The target was the bacterial 8-oxo-dGTP pyrophosphatase MutT, of the NUDIX family.

Target sequence: MGYPVSIKGVLVRAGRVLLLRNDRGEWELPGGRIEAGETPELCLAREIWEETGCAVTVGPILDSWLYLIEQVGREVFVVTYGCHPADDVAPTLSAEHREVGFFAADQVAGLVMPEGYRRSVAHWFADPRRL

Starting minibinder sequence: VIELSDREYSFKDPEEVVEYIVARQIAYRAENGDPPTDDEIEDLRREIEEALRRFEAAQRRRLQ

Computed backbone of the complex, before any changes:
């Protein structure tokens, strides 16, 4: 039994969370699968930069769970982290995603988003270590 | 020649995942001047272990 791990991050900048829209039409946290020799924090900073061009400092672990991606039949152990901005560049969209944006906390409720990611966003908005 | 998708890694057992996540967070926080206490380490370890137990139980149900 293998344990694939994906590292995802909640970046809140100027009161807005950075999210990406995938090919399934869902909003998700930036991040991805760890690579051999990578630490979780290096993986996360690399993925956020590759996907959006935004630089971050990685903060505390927020949550972890099994994520079944039903449309592709894959299971991955997800660990989410809070993140702090390290720049203020406008995000760019990579070929992997359909849209990118920063959303205020009250806008997140209207987005189609897997529950684990939604839960992590709420955790970081409420966490005093974010500030 | 190694492709980026060929570099993705899967751990063989849950204890490797726990140590990878917990040990790295300890080092990272220490590098940033905020090393965790022994109690914080144990709390984090328990949380990750519990989530992994749920992961394993879910996988077993799907394989039945």
């Amino acid at each position: 039994m293998g344990y694939p791990v994906s590292i995802k991050g909640v970046l809140v900048r100027a009161g807005r969370v950075l999210l990406l829209r995938n090919d399934r039409g869902e909003w998700e946290l930036p991040g991805g699968r760890i690579e051999a020799g990578e630490t979780p924090e290096l993986c996360l900073a690399r993925e956020i930069w590759e996907e959006t061009g935004c630089a971050v400092t990685v903060g505390p672990i927020l949550d972890s769970w099994l994520y079944l991606i039903e449309q592709v039949g894959r299971e991955v152990f997800v660990v989410t982290y809070g993140c702090h901005p390290a720049d203020d560049v406008a995000p760019t969209l990579s070929a992997e995603h359909r849209e990118v944006g920063f959303f205020a906390a009250d806008q997140v409720a209207g987005l189609v988003m897997p529950e684990g990611y939604r839960r992590s966003v709420a955790h970081w908005f409420a966490d005093p270590r974010r500030l | 020649v190694i492709e980026l998708s060929d570099r993705e890694y899967s751990f063989k057992d849950p204890e490797e995942v726990v140590e990878y996540i917990v040990a790295r967070q300890i080092a990272y926080r220490a590098e940033n001047g905020d090393p965790p206490t022994d109690d914080e380490i144990e709390d984090l370890r328990r949380e990750i272990e519990e989530a992994l137990r749920r992961f394993e139980a879910a996988q077993r149900r799907r394989l039945q």

All structures here were modelled, and every statement about binding is a prediction from a computed interface, not a measurement.

## Variant 1: R24→S

The mutation R24→S, in the binder's first helix, was expected to enhance affinity. Arginine had packed against target T39 and P40 and formed a salt bridge with target E41. Serine gave up these contacts but hydrogen-bonded to E41, suggesting that a short polar group could serve here without a charge. This variant became the parent sequence.

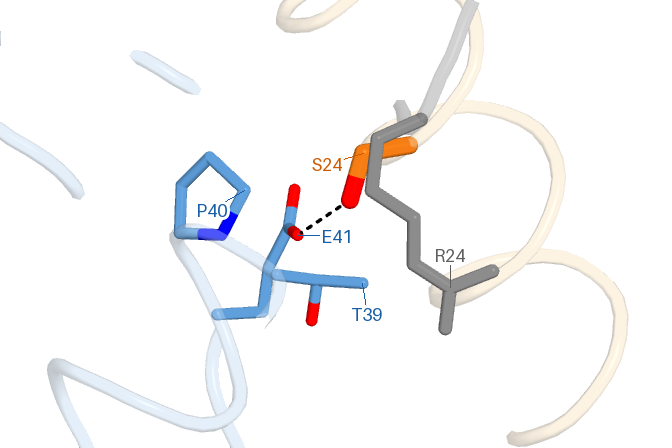
R24→S beside target T39, P40 and E41, with the old side chain in gray, the new one in orange and target residues in blue. Here and below, any dashes link polar atoms that lie close in one sampled model; the text follows the consensus of the predictions, so the two can differ.

## Variant 2: Y9→A/Y20→F/S24→N

Y9→A/Y20→F/S24→N scored above the parent sequence. In the binder's N-terminal loop, alanine still packed on target I34 and made a backbone hydrogen bond to it. F20 lacked the hydroxyl that had bonded to the backbone of target E38, but its ring reached the nonpolar I34 as well as P40. N24 traded the bond to target E41 for packing on T39 and P40. Closer packing may explain the gain, which belonged to the mutations jointly. All three were kept.

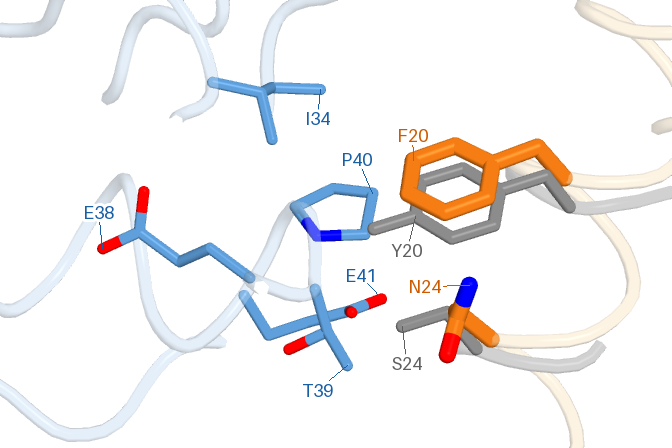
Y20→F and S24→N near target I34, E38, T39, P40 and E41.

## Variant 3: K12→Y/N24→W/Q59→Y

K12→Y/N24→W/Q59→Y was a far poorer predicted binder, with no reliable model of the complex. Binder K12 had only grazed target M1, N24 had rested on T39 and P40, and Q59 had hydrogen-bonded to E75. A rigid indole may have been too bulky at position 24, although any of the new rings could have been responsible. The parent sequence was retained.

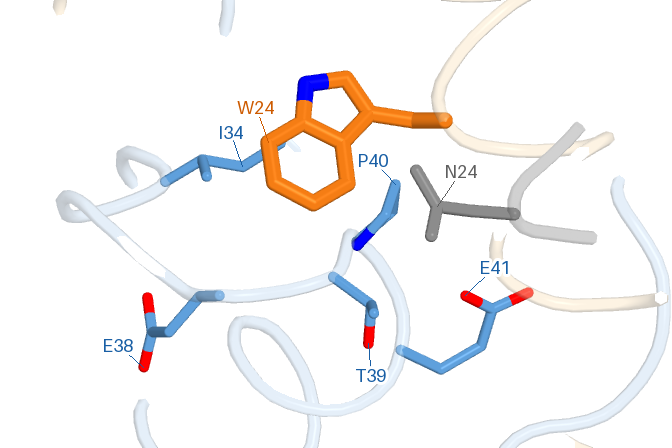
N24→W near target I34 and E38 through E41.

## Variant 4: V17→I/F20→D

V17→I/F20→D was predicted to destabilize the complex severely and was discarded. No dependable binding position emerged. In the parent sequence, V17 had touched target Y3, V5 and F77, while F20 covered I34 and P40. Isoleucine added only a methylene group, so placing a carboxylate against nonpolar surface seemed the likelier cause.

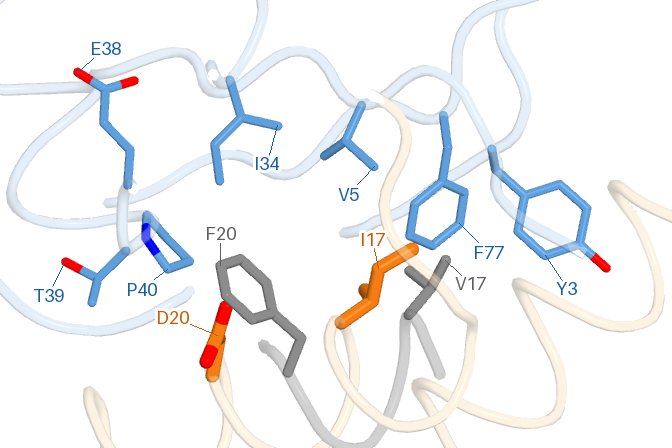
V17→I and F20→D with target Y3, V5, I34, E38, T39, P40 and F77.

## Variant 5: F20→V/N24→F

F20→V/N24→F scored far below the parent sequence and could not be placed confidently on the target. The pair effectively moved a ring one helical turn along the binder. Valine was probably too short to span target I34 and P40, and phenylalanine may have crowded T39 and P40. Neither mutation was kept.

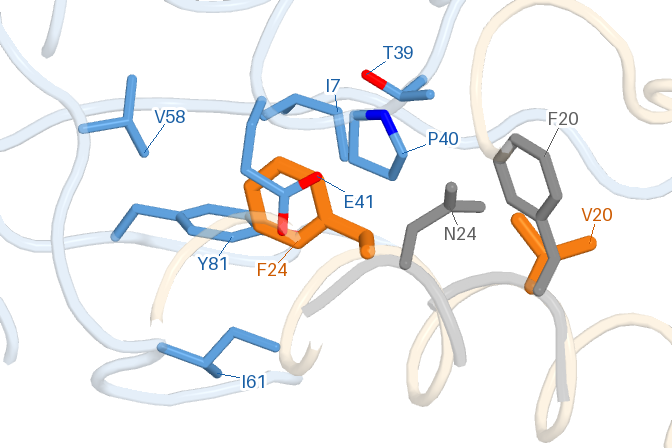
F20→V and N24→F, laid onto the earlier pose, near target T39, P40, E41 and I61.

## Variant 6: A9→L

A9→L left predicted affinity essentially unchanged. Like alanine, leucine packed on target I34 and made a backbone hydrogen bond to it, while binder F20 lost its contact with I34. This loop position appeared to rely more on its main chain than on side-chain size. The parent sequence kept alanine.

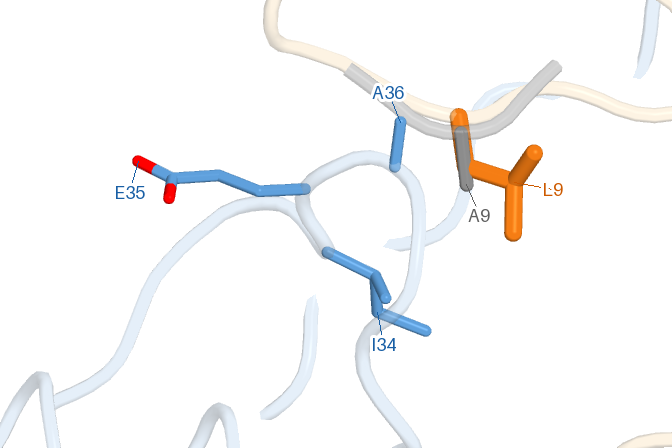
A9→L alongside target I34, E35 and A36.

## Variant 7: F11→L/I21→T/L52→F

F11→L/I21→T/L52→F was expected to reduce affinity sharply, and its bound arrangement was uncertain. Binder F11 had packed on target V5 and bonded through its backbone to Y3. I21 had touched target P40 and V79, and L52 had touched Y3 and F77. Shrinking the first, making the second polar or enlarging the third could each have disturbed this hydrophobic fit. The variant was set aside.

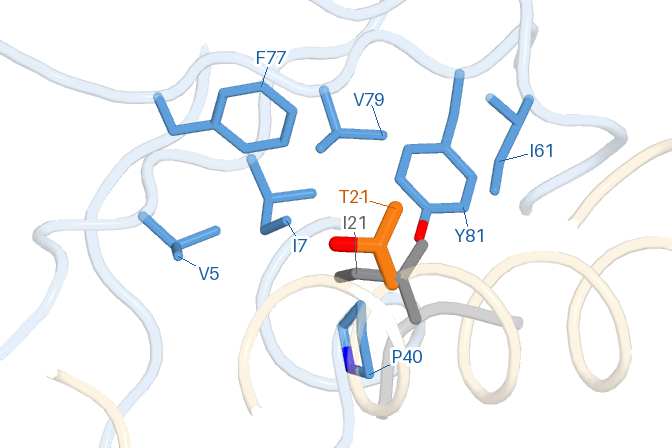
I21→T, laid onto the earlier pose, among target residues including P40, F77 and V79.

## Variant 8: R7→E/P14→L/F20→M

R7→E/P14→L/F20→M scored far below the parent sequence and was dropped. The binder adopted a different pose, in which position 7 lost its backbone hydrogen bond to target A36 and position 14 left Y3. M20 lay against target I61 through S64, away from I34 and P40. Losing the ring may have loosened the original arrangement, but its effect was not isolated.

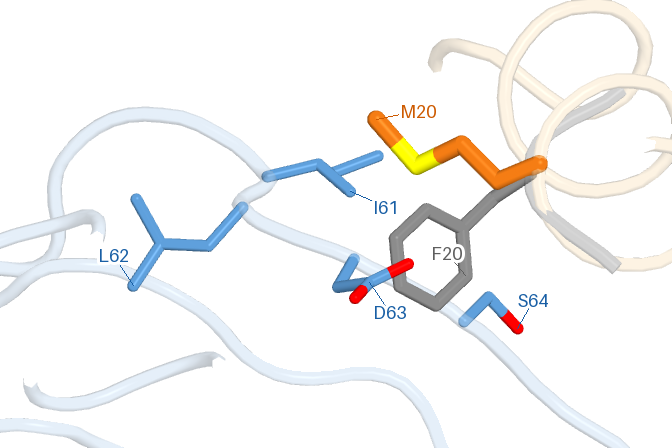
F20→M beside target I61, L62, D63 and S64, with the old binder laid onto the new pose.

## Variant 9: A9→L/L44→Y/I48→M

A9→L/L44→Y/I48→M was predicted to stabilize the complex and became the parent sequence. Each position kept its target partner: L9 with I34 and, in the second helix, Y44 with I61 and M48 with F77. Nearby, binder V18 gained contact with target F77 and L52 with L66, though some packing was lost elsewhere. Since A9→L alone had been neutral, the benefit probably involved a better fit of Y44 or M48 against the target's nonpolar surface.

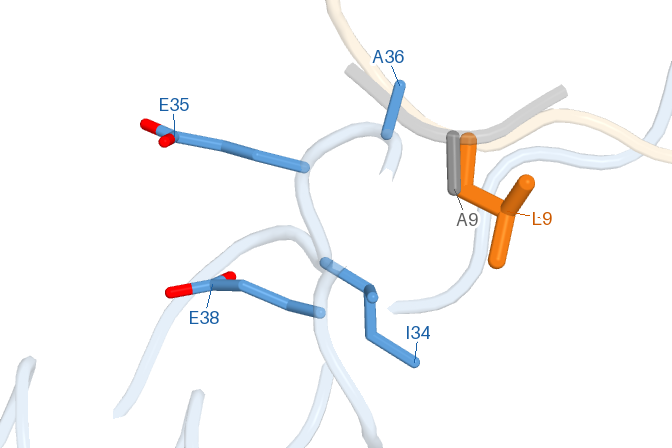
A9→L beside target I34, E35, A36 and E38.

## Variant 10: Y28→W/R29→K/L52→E

Y28→W/R29→K/L52→E was a much poorer predicted binder and was not pursued. W28 preserved the tyrosine's contacts with target E41 and V58 and also reached L42. K29 no longer sat near the like-charged target R129. Neither change looked harmful from its contacts. E52, however, lost leucine's packing on target L66, so a charge beside this hydrophobic patch was the most plausible liability.

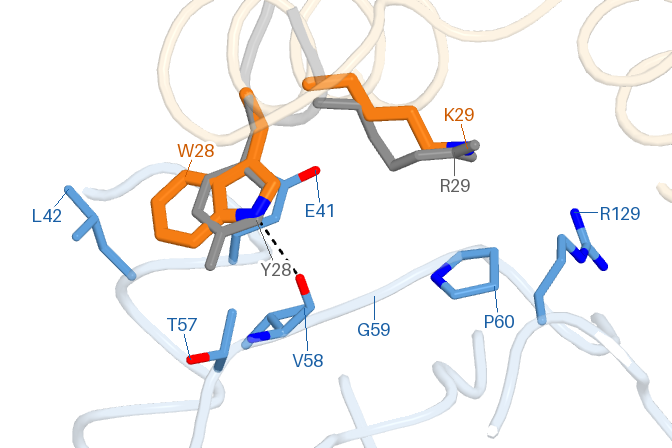
Y28→W and R29→K near target E41, L42, V58, P60 and R129.

## Variant 11: F11→V/P14→H/Q25→N

F11→V/P14→H/Q25→N was expected to reduce affinity greatly, and no trustworthy pose was obtained. Binder F11 had contacted target Y3 and V5, and P14 had rested on Y3. Q25 had hydrogen-bonded to target E41 and the backbone of G59 while packing on I61. Asparagine may have been too short to bridge these partners, and valine too small to replace the ring. The parent sequence stood.

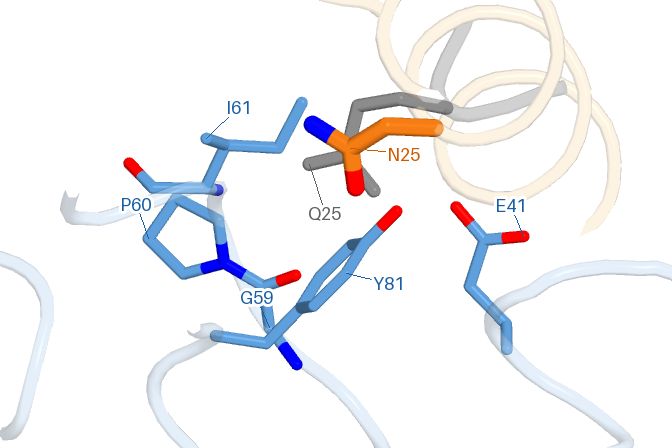
Q25→N, laid onto the earlier pose, with target E41, G59, P60, I61 and Y81.

## Variant 12: F55→M/A58→R

F55→M/A58→R, in the second helix, was a better predicted binder. Phenylalanine had packed on target L66, Y67 and E75. Methionine left Y67, kept the others and reached Y3, P4 and V76, perhaps because a flexible chain followed this surface more closely. R58 packed on target L68, where alanine had made no lasting contact. Both mutations were carried forward, their separate contributions unknown.

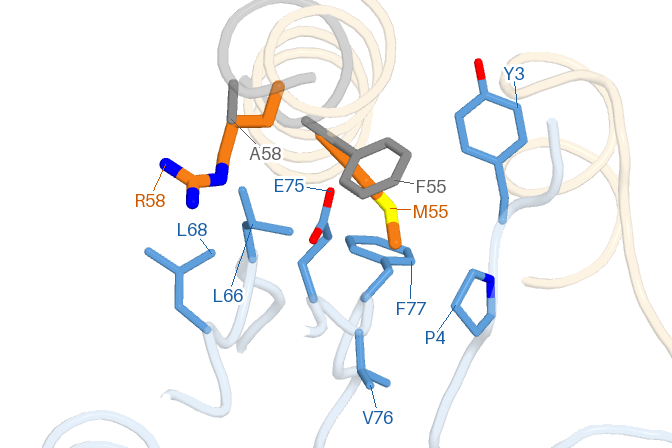
F55→M and A58→R with target Y3, P4, L66, L68 and E75 through F77, the old binder laid onto the new pose.

## Variant 13: R7→H

R7→H scored below the parent sequence, so arginine stayed. Both residues made the same backbone hydrogen bond to target A36, and binder V17 merely shifted from target V5 to Y3. These contacts did not explain the decline.

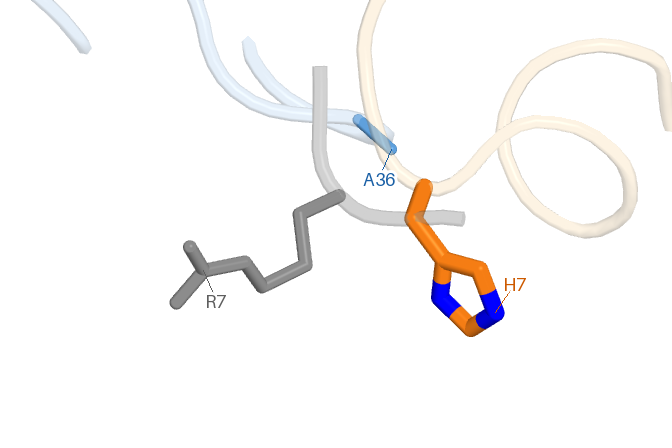
R7→H beside target A36, with the old binder laid onto the new pose.

## Variant 14: P14→H/Y28→H

P14→H/Y28→H was expected to enhance affinity and became the parent sequence. Proline had packed on target Y3, whereas H14 hydrogen-bonded to it through the backbone, plausibly using the amide hydrogen that proline lacks. H28 reproduced the tyrosine's packing on target E41 and V58 and its bond to the V58 backbone. Binder F11 exchanged its backbone bond to Y3 for packing, and R54 reached target L66. Neither histidine could be credited alone, but P14→H was evidently tolerated outside variant 11.

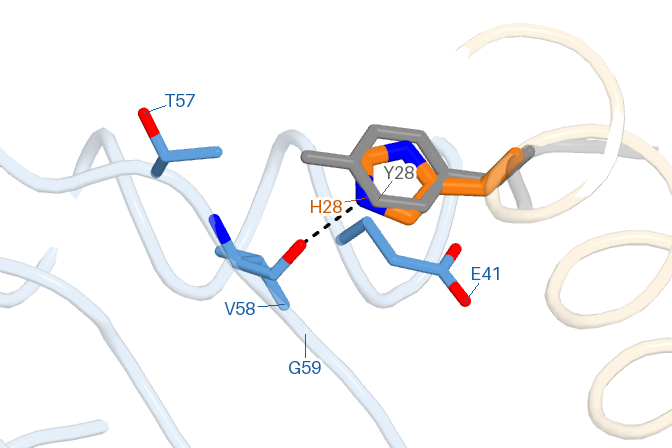
Y28→H beside target E41, T57, V58 and G59.

## Variant 15: E3→V

E3→V scored level with the parent sequence and was not adopted. Neither residue at this position near the binder's N-terminus made steady contact with the target, which probably explained why removing the charge mattered so little.

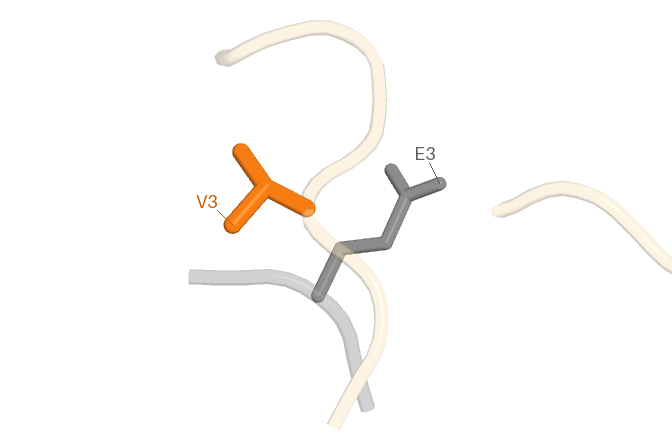
E3→V, with no target residue close enough to be drawn.

## Variant 16: F11→V/N24→S/A51→V

F11→V/N24→S/A51→V was predicted to destabilize the complex greatly, leaving no credible bound model. Binder F11 had packed on target Y3 and V5, N24 on T39 and P40, and A51 on W65 and F77. Serine had been accommodated at position 24 in variant 1, so suspicion fell mainly on the valines. The variant was discarded.

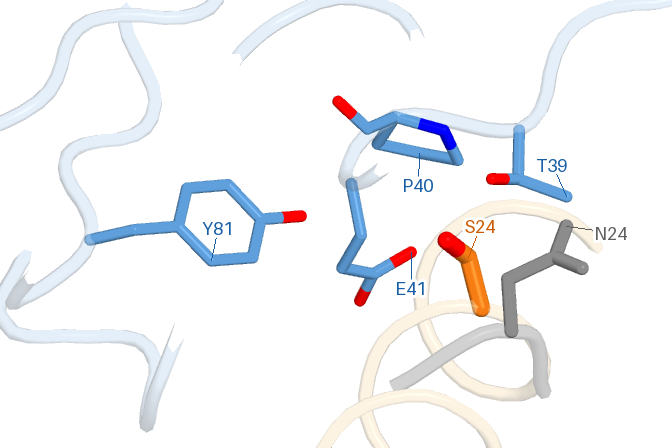
N24→S, laid onto the earlier pose, near target T39, P40, E41 and Y81.

## Variant 17: F11→V/A51→V

F11→V/A51→V also scored far below the parent sequence and was not kept. Its pose was again unresolved, so the valines sufficed for the loss without N24→S. V11 may have left a gap over target Y3 and V5, while the branched V51 may have crowded W65 and F77. Their effects could not be separated.

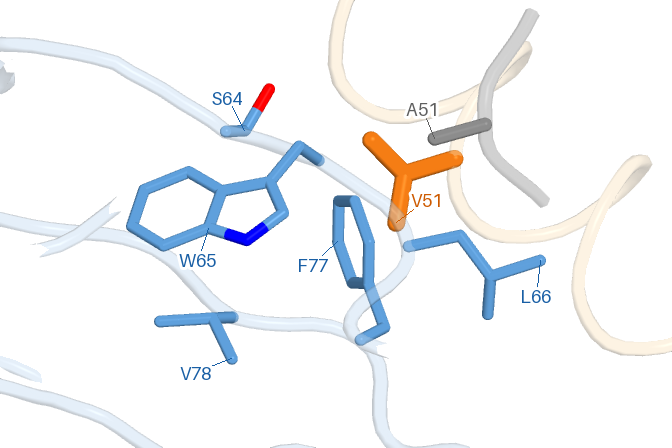
A51→V, laid onto the earlier pose, among target S64, W65, L66, F77 and V78.

## The resulting design

Variant 14 was the best overall. It was a far better predicted binder than the starting design, and its interface was modelled with confidence.

Final sequence: VIELSDRELSFKDHEEVVEFIVANQIAHRAENGDPPTDDEIEDYRREMEEALRRMEARQRRRLQ

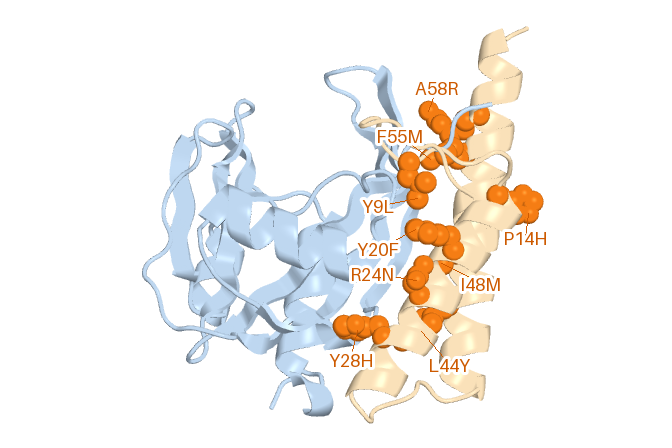
The final complex, with the target in pale blue, the binder in pale orange and side chains that differ from the start as orange spheres.

## What the predictions favored

The predictions favored close nonpolar packing around target Y3, V5, L66 and F77, supplied by binder F11, V17, M48, A51, L52 and M55. Binder F20 covered target I34 and P40, I21 met V79, and Y44 met I61. Aromatic residues at 11 and 20 appeared especially important: every variant that removed either ring scored far lower, although each carried other mutations too.

Polar contacts bordered this core. Binder positions 7 and 9 bonded through their backbones to target A36 and I34, with arginine preferred to histidine at 7 and side-chain size mattering little at 9. H14 bonded to target Y3. The first helix was best served by a small polar residue at 24, glutamine at 25 to bridge target E41, G59 and I61, and a hydrogen-bonding ring at 28 beside V58. Salt bridges linked binder E8 to target R33, E40 to R129, and R58 and R62 to E75, although their value was not tested individually.

The changes to avoid, inferred from combined mutations, were acidic residues at binder positions 20 and 52, aromatic rings at 24, shorter side chains at 11 and 25, and added bulk at 51.